User: The target is an esterase from Syntrophus.

Target sequence: MPRVKIDLPDTFDFSTDIRLRFRDINAGRHLAHDAVLSLAEEARFLFLEHFGYAHLNIEGYGYVAADAAVVYKSQAYFGQVLRIEVAVRDFKRKSCDFVYRLSNRETGQEVARAKTGIVFFDYETQQAVIVPERFRSRFESRSLSAHKN

Starting minibinder sequence: DNVVIEYNLPNGISLTYKDGYITITQGNVEVRAIANEKFVGFFVDQYFDDDAKLIKKAVKELLEEAKAKQ

In silico complex, binder last:
């Protein structure tokens, strides 16, 4: 039995609502599992934009999604609005995790959880870099508070 | 490159190597990571418990096969 667990934080750093489109739906007329990571990526873009970061530019550095995990909880369908909550957690020297909770905005039903491992990257040198200092400082303290509260 | 390799393991576990990624699926769970030998064991341990040893052995074999076909 798989033991993939995506622990949710007590609080999230950001939330956005995204309406499911026909491109998000598989032939069985429900949300495709591979669409979950695409929706999470869009939510991550909106998160970064909300906090003042340009796409793929955090304090002069880019990033790559080195790994991802998804746990599917329930179905979702065309035209539904998903609430996607985003948190940045588990900072390491050159990486952090983005954690996502996807739920039906109207019913509150949990649809999926996702986590992406983000490694910070210098495009010009093509090397992984340490997590940009202001980014870490801004979000790591929220992470510690969430666990202690 | 264009190498695609698929393994089916016990307990409904599927491994796919494609486009420099390894995807592992079981039931309602999907895990995907960059196919890198140095991190494969660490990556699998992050997401699996009981089947981790089985999966790590299969991932190592899968990466060796992928390298041989390139």
């Amino acid at each position: 039995m798989p033991r993939v667990k995506i622990d949710l934080p007590d609080t999230f750093d950001f939330s956005t609502d995204i309406r499911l489109r026909f491109r998000d739906i598989n032939a069985g007329r429900h949300l495709a599992h591979d669409a979950v990571l695409s929706l999470a990526e869009e939510a991550r873009f909106l998160f970064l934009e909300h906090f003042g970061y340009a796409h793929l530019n955090i304090e002069g550095y880019g990033y790559v999604a080195a790994d991802a995990a998804v746990v599917y909880k329930s179905q979702a369908y065309f035209g539904q609005v998903l609430r996607i909550e985003v948190a940045v957690r588990d900072f390491k020297r050159k990486s952090c995790d983005f954690v996502y909770r996807l739920s039906n905005r109207e019913t509150g039903q949990e649809v999926a959880r996702a986590k992406t491992g983000i490694v910070f990257f210098d495009y010009e040198t093509q090397q992984a870099v340490i997590v940009p200092e202001r980014f870490r400082s801004r979000f790591e303290s929220r992470s510690l508070s969430a666990h202690k509260n | 490159d264009n190498v695609v390799i698929e393994y089916n393991l016990p307990n409904g576990i599927s491994l796919t190597y494609k486009d420099g990624y390894i995807t592992i699926t079981q039931g309602n769970v999907e895990v995907r990571a960059i196919a890198n030998e140095k991190f494969v064991g660490f990556f699998v341990d992050q997401y699996f418990d009981d089947d981790a040893k089985l999966i790590k052995k299969a991932v190592k074999e899968l990466l060796e096969e992928a390298k041989a076909k390139q």

All structures and binding changes here are computational predictions, with no measurement to confirm them.

In the binder, strand residue E30 makes a backbone hydrogen bond with target V70, helix residue Y47 rests on target V4, A69 and K115, and loop residue F48 lies against target P2 and V4. Might the variant with E30->W, Y47->I and F48->Y be expected to bind more poorly?

Advisor: Yes, poorer binding is expected. The variant has no reliable docked position, so its contacts cannot be read, and no single substitution can be blamed.

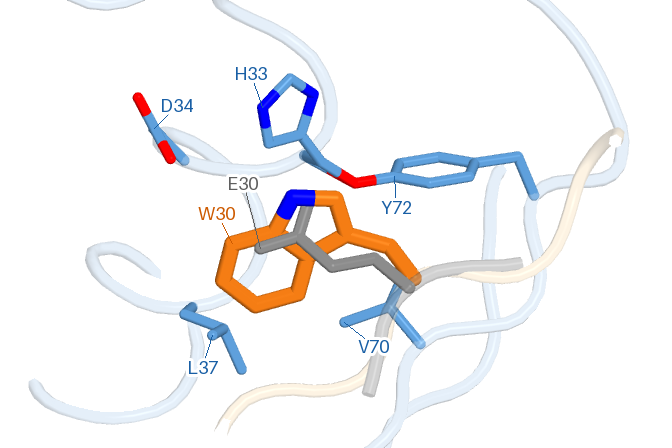
Binder E30->W near target H33, L37, V70 and Y72, with the old side chain gray, the new one orange and target residues blue. Only one of the repeated predictions is pictured each time, with dashes for its possible hydrogen bonds; the text goes by what most predictions agree on, which may be fewer bonds.

User: Tell me if Y47->I alone, replacing that ring against target V4, A69 and K115, compromises predicted binding.

Advisor: Yes, predicted binding is compromised, again without a trustworthy placement. The shorter, branched isoleucine probably cannot span the surface that tyrosine covers. The starting design remains the running best.

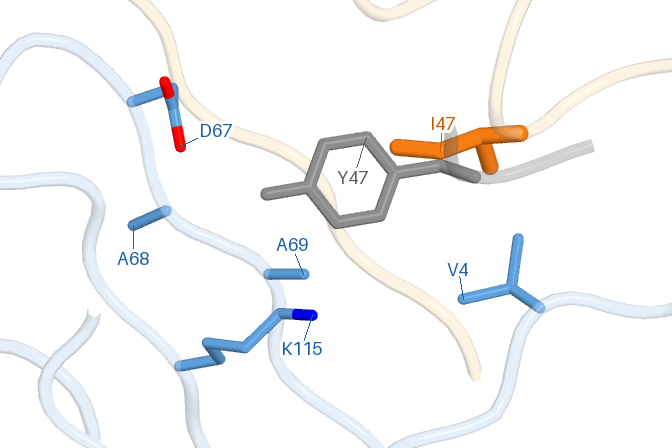
Binder Y47->I near target V4, A69 and K115.

User: Binder Y21, on a strand, grazes target A65, E30 pairs with target V70, and helix residue F43 leans on target D67. Were the binder to carry Y21->F, E30->M and F43->L, how would it fare?

Advisor: Likely far better, and all three carry forward. M30 keeps the backbone bond and packs against target L37, V70 and Y72. F21 brushes target A65 and A66, L43 still meets target D67, and binder Y47 gains a backbone bond to target R3. Methionine plausibly suits that nonpolar patch better than charged glutamate, though its contribution is not isolated.

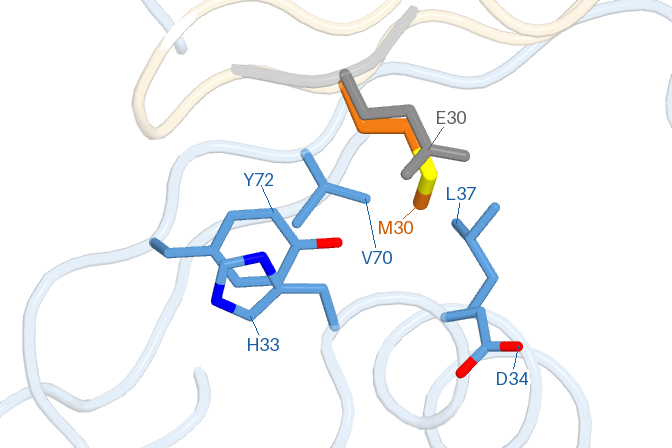
Binder E30->M near target L37, V70 and Y72.

User: Binder F21 skims target A65 and A66, strand residue R32 bonds to target A68 backbone to backbone, and helix residue F39 covers target A66 and D67. Might the variant with F21->W, R32->M and F39->W be expected to bind more poorly?

Advisor: Yes, much poorer binding is expected, and no dependable complex emerges. The tryptophans may crowd the area around target A66, but the loss of arginine could also matter.

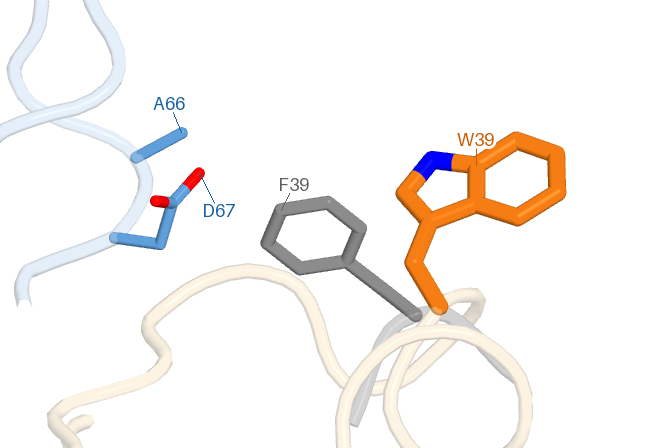
Binder F39->W near target A66 and D67, with the variant overlaid on the earlier design's pose.

User: Binder I24 sits on a strand without lasting target contact. Tell me if I24->V compromises predicted binding.

Advisor: Yes, severely. V24 also stays clear of the target. Binder V31 gains contact with target A69, but binder V29 leaves target P2, and binder Y47 loses its backbone bonds to target R3 and V4. The smaller side chain may alter the binder's internal packing and shift the interface indirectly.

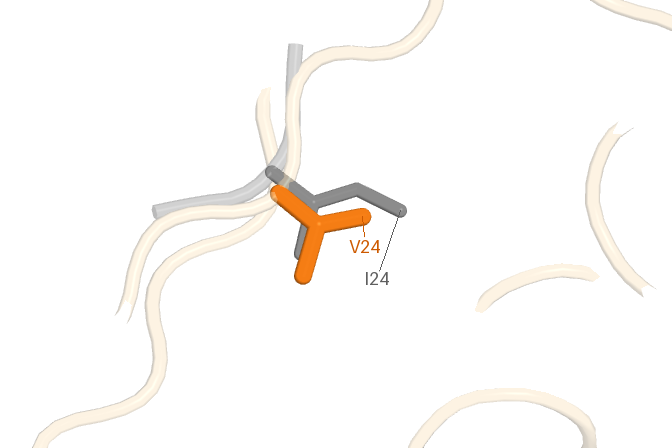
Binder I24->V, with no target residue close enough to draw.

User: Binder A58, in the second helix, is also away from the target. Were the binder to carry A58->G, how would it fare relative to the running best?

Advisor: Likely better, so G58 is kept. It makes no steady contact either, and the interface does not explain the gain.

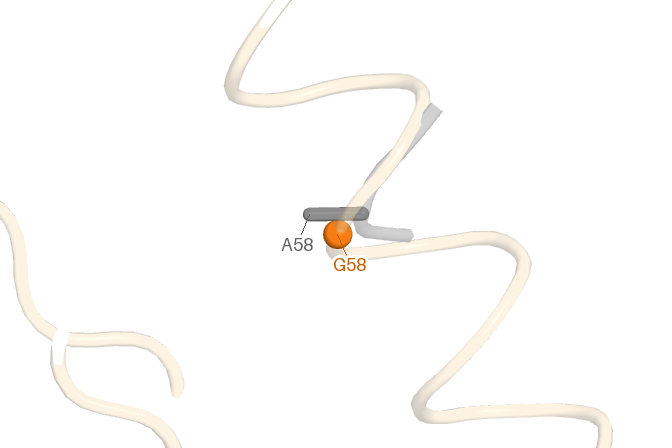
Binder A58->G, with no target residue in drawing range.

User: Binder loop residue N28 hydrogen-bonds to target Y72 through both backbone and side chain. Helix residue D45 has a backbone bond to target R3, while Y47 bonds to target R3 and V4 and rests on V4 and A69. Might the variant with N28->K, D45->E and Y47->I be expected to bind more poorly?

Advisor: Yes, far poorer binding is expected, with no credible placement. Y47->I is already unfavorable alone, and lysine cannot mimic asparagine's short amide, so several causes are possible.

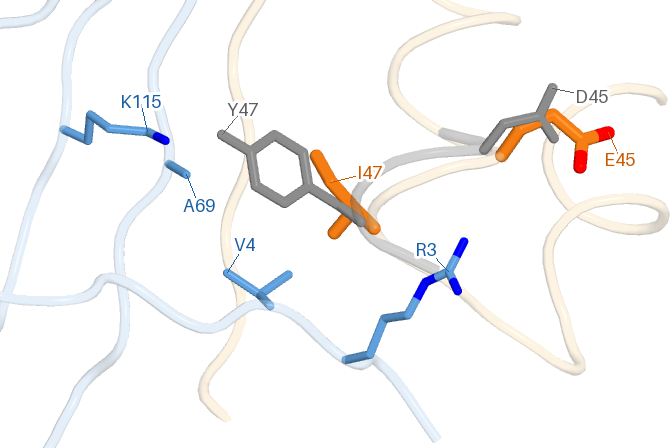
Binder Y47->I and D45->E near target R3, V4, A69 and K115, with the variant overlaid on the earlier design's pose.

User: On the binder's pairing strand, V31 lightly touches target A68 and A69, and I34 bonds to and packs against target A66. Binder F39 covers target A66 and D67. Tell me if V31->I, I34->V and F39->L together compromise predicted binding.

Advisor: Yes, greatly. I31 settles on target A69, V34 keeps its A66 contacts, L39 reaches only A66, and binder R32 picks up target L37. However, binder Y47 loses its bond to target V4, and binder D49 its salt bridge with target R3. Shrinking both side chains at target A66 may loosen the fit, but the effects cannot be separated.

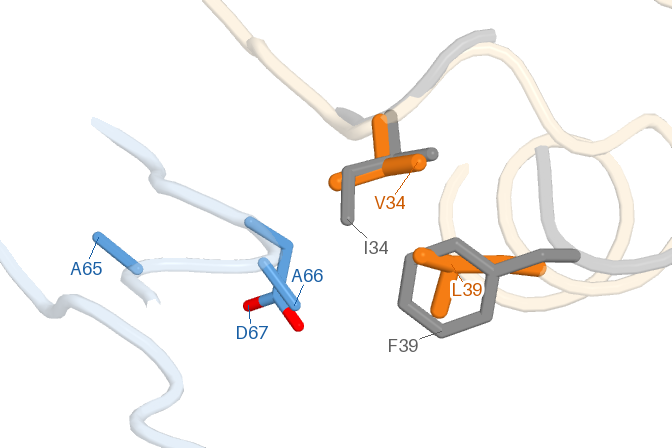
Binder I34->V and F39->L near target A65, A66 and D67.

User: Binder N28 holds the backbone of target Y72 with its own backbone and its amide. Were the binder to carry N28->S, how would it fare?

Advisor: Likely far worse than the running best. S28 keeps only the backbone pairing, and binder Y47 loses its bonds to target R3 and V4. Serine is probably too short to replace the amide that secures this end of the strand.

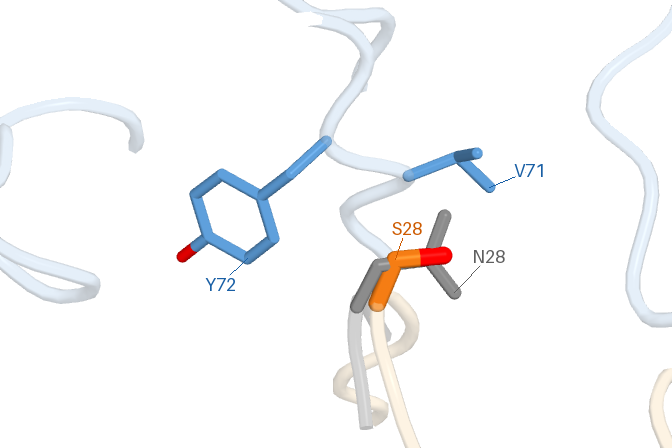
Binder N28->S near target V71 and Y72.

User: The binder's own V4, in a loop, has no stable target contact. Might the V4->I variant be expected to bind more poorly?

Advisor: No; binding should be similar, and the running best stands. I4 stays off the target. The salt bridge from binder D49 to target R3 disappears, which suggests it is dispensable.

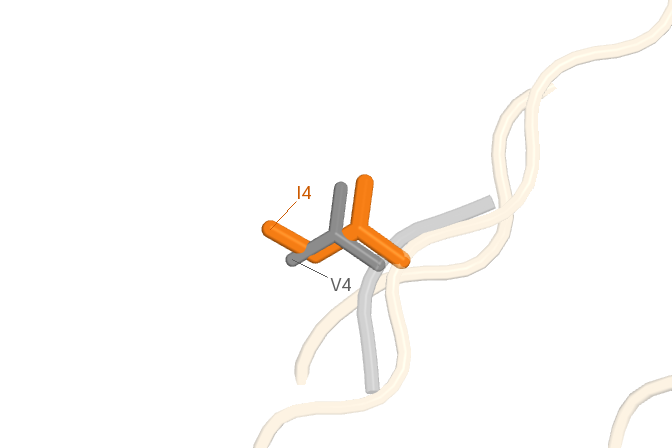
Binder V4->I, with no target residue near enough to show.

User: Binder Y47 bonds to the backbone of target R3 and V4 and lies on V4 and A69. Tell me if Y47->R compromises predicted binding.

Advisor: No, predicted binding is intact, though the substitution is not adopted. R47 keeps the bond and packing with target V4, gives up R3 and A69, and forms a salt bridge with target D67. Its length and charge may compensate for the missing ring in a way isoleucine cannot.

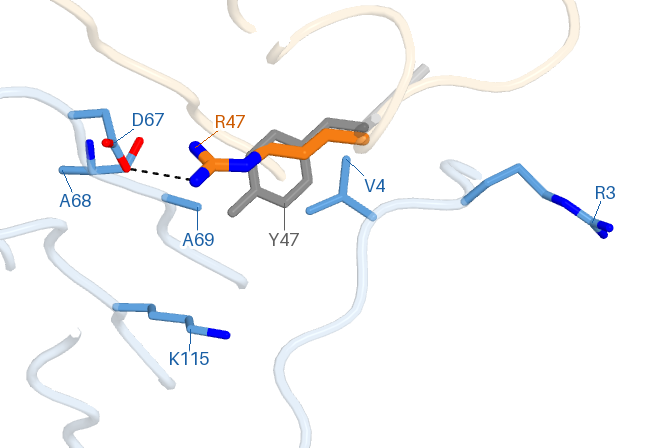
Binder Y47->R near target R3, V4, D67 and A69.

User: Binder strand residue V29 nestles against target P2 and V4. Were the binder to carry V29->W, how would it fare?

Advisor: Likely worse than the running best. W29 adds target V71, and binder V31 meets target V4, but binder Q26 leaves target P2 and binder Y47 loses its bonds to target R3 and V4. The bulky ring may displace the target's N-terminal segment.

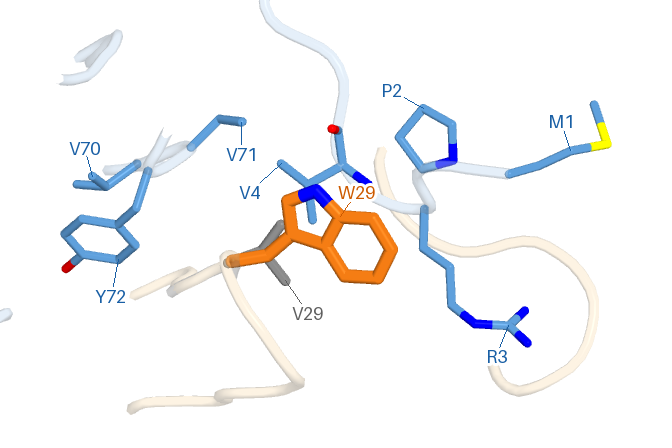
Binder V29->W near target P2, V4 and V71.

User: Binder V31 grazes target A68 and A69. In the first helix, F42 makes no steady target contact and Q46 just reaches target R3 and K115. Might the variant with V31->I, F42->R and Q46->E be expected to bind more poorly?

Advisor: No; it should bind better, and it becomes the running best. I31 packs against target V4 and A69, R42 stays clear, and E46 still only brushes target R3 and K115. Binder M30 gains target D34, while binder Y47 loses its bond to target V4. Fuller packing and an acid near basic residues may both help. Since V31->I also appears in a much poorer variant, it cannot take the credit alone.

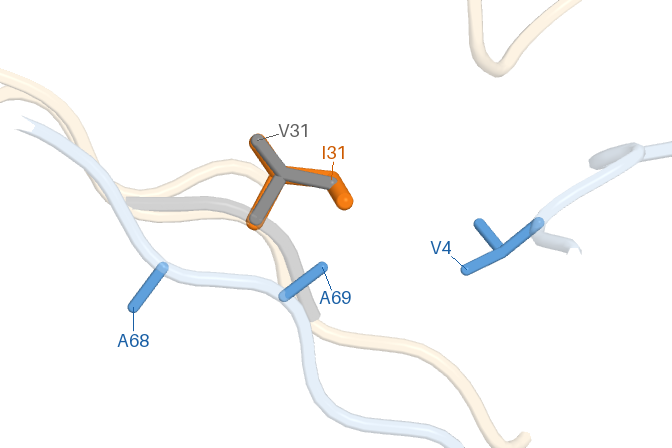
Binder V31->I near target V4, A68 and A69.

User: Binder L63, in the second helix, has no persistent target contact. Tell me if L63->I compromises predicted binding.

Advisor: No, it should be about the same, and L63 stays. I63 is likewise off the interface. Binder M30 loses target D34 and binder D51 loses a hydrogen bond to target M1, apparently at little cost.

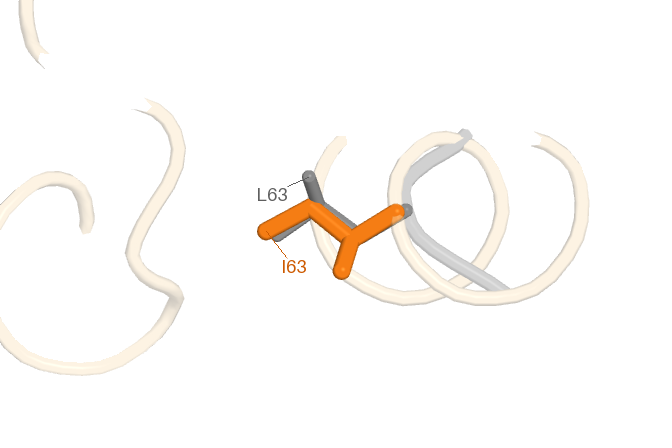
Binder L63->I, with no target residue close enough to appear.

User: Binder F39 rests on target A66 and D67. Were the binder to carry F39->S, how would it fare?

Advisor: Likely on par with the running best, which keeps F39. S39 loses hold of the target, and binder M30, I31 and A33 lose contact with target D34, V4 and D67, respectively. Binder E46 gains a salt bridge with target K115, perhaps offsetting this. The ring appears nonessential here.

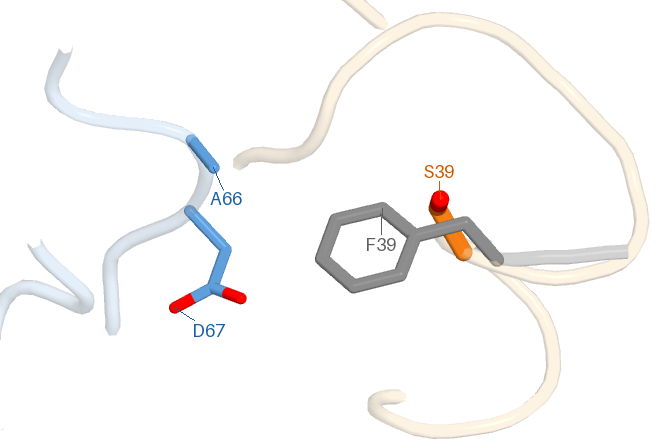
Binder F39->S near target A66 and D67.

User: Binder loop residue D49 lies against target R3. Might the D49->P variant be expected to bind more poorly?

Advisor: No; it should bind better, and P49 carries forward. Proline packs against target V4, and binder E46 forms a salt bridge with target K115, although binder Q26 and V29 leave target P2 and binder M30 leaves target D34. Proline may stiffen the loop while giving the valine a nonpolar partner.

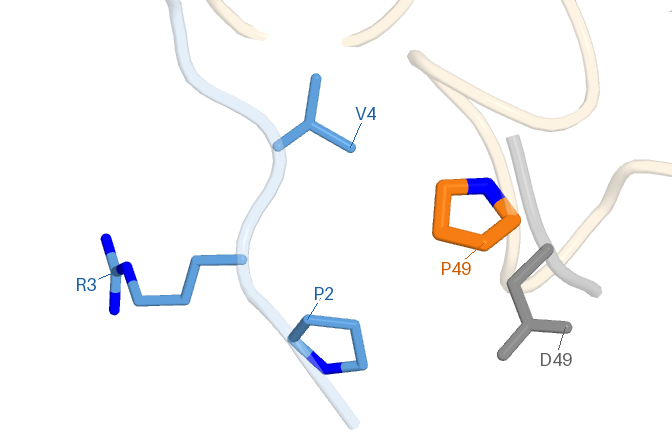
Binder D49->P near target P2, R3 and V4.

User: Binder F21 skims target A65 and A66, strand residue A33 sits against target D67, and F39 covers target A66 and D67. Tell me if F21->L, A33->E and F39->M together compromise predicted binding.

Advisor: Yes, heavily. L21 and M39 make no lasting contact, and E33 puts a negative charge beside target D67. Binder I34 loses its backbone bond to target A66, and binder M30 loses target H33. Charge repulsion is a plausible cause, especially as serine is tolerated at position 39, but it is not isolated.

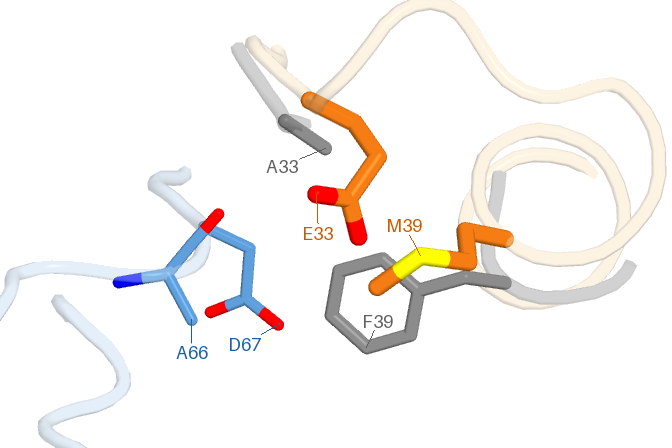
Binder A33->E and F39->M near target A66 and D67.

User: Which design is best overall, and what does this target want?

Advisor: The best carries Y21->F, E30->M, V31->I, F42->R, F43->L, Q46->E, D49->P and A58->G. It is predicted to bind far better than the start, with a confidently modelled interface.

Final sequence: DNVVIEYNLPNGISLTYKDGFITITQGNVMIRAIANEKFVGRLVDEYFPDDAKLIKKGVKELLEEAKAKQ

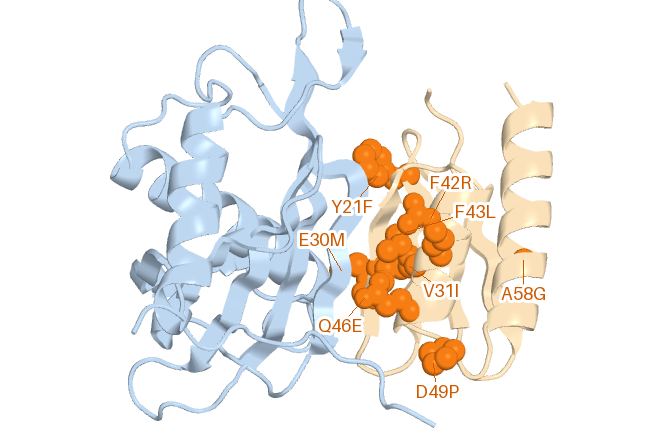
The final complex, with the target pale blue, the binder pale orange and side chains that differ from the start as orange spheres.

The predictions favor pairing along a target strand, with binder positions 28, 30, 32 and 34 making backbone bonds to target Y72, V70, A68 and A66. Asparagine at 28 adds a side-chain bond. Nonpolar packing surrounds this pairing: binder M30 on target H33, L37 and V70, I31 on target A69, I34 on target A66, and A33 and L43 on target D67, although these preferences rest on combined substitutions.

Beside the strand, they favor a long side chain at binder position 47, tyrosine or arginine, proline at 49 against target V4, and possibly an acid at 46 facing target K115. Position 39 tolerates serine. Away from the target, isoleucine at 24 and glycine at 58 are preferred.

They disfavor serine at 28, tryptophan at 29, isoleucine at 47 and valine at 24. Less certainly, they argue against tryptophans around target A66 and an acid at binder position 33 beside target D67.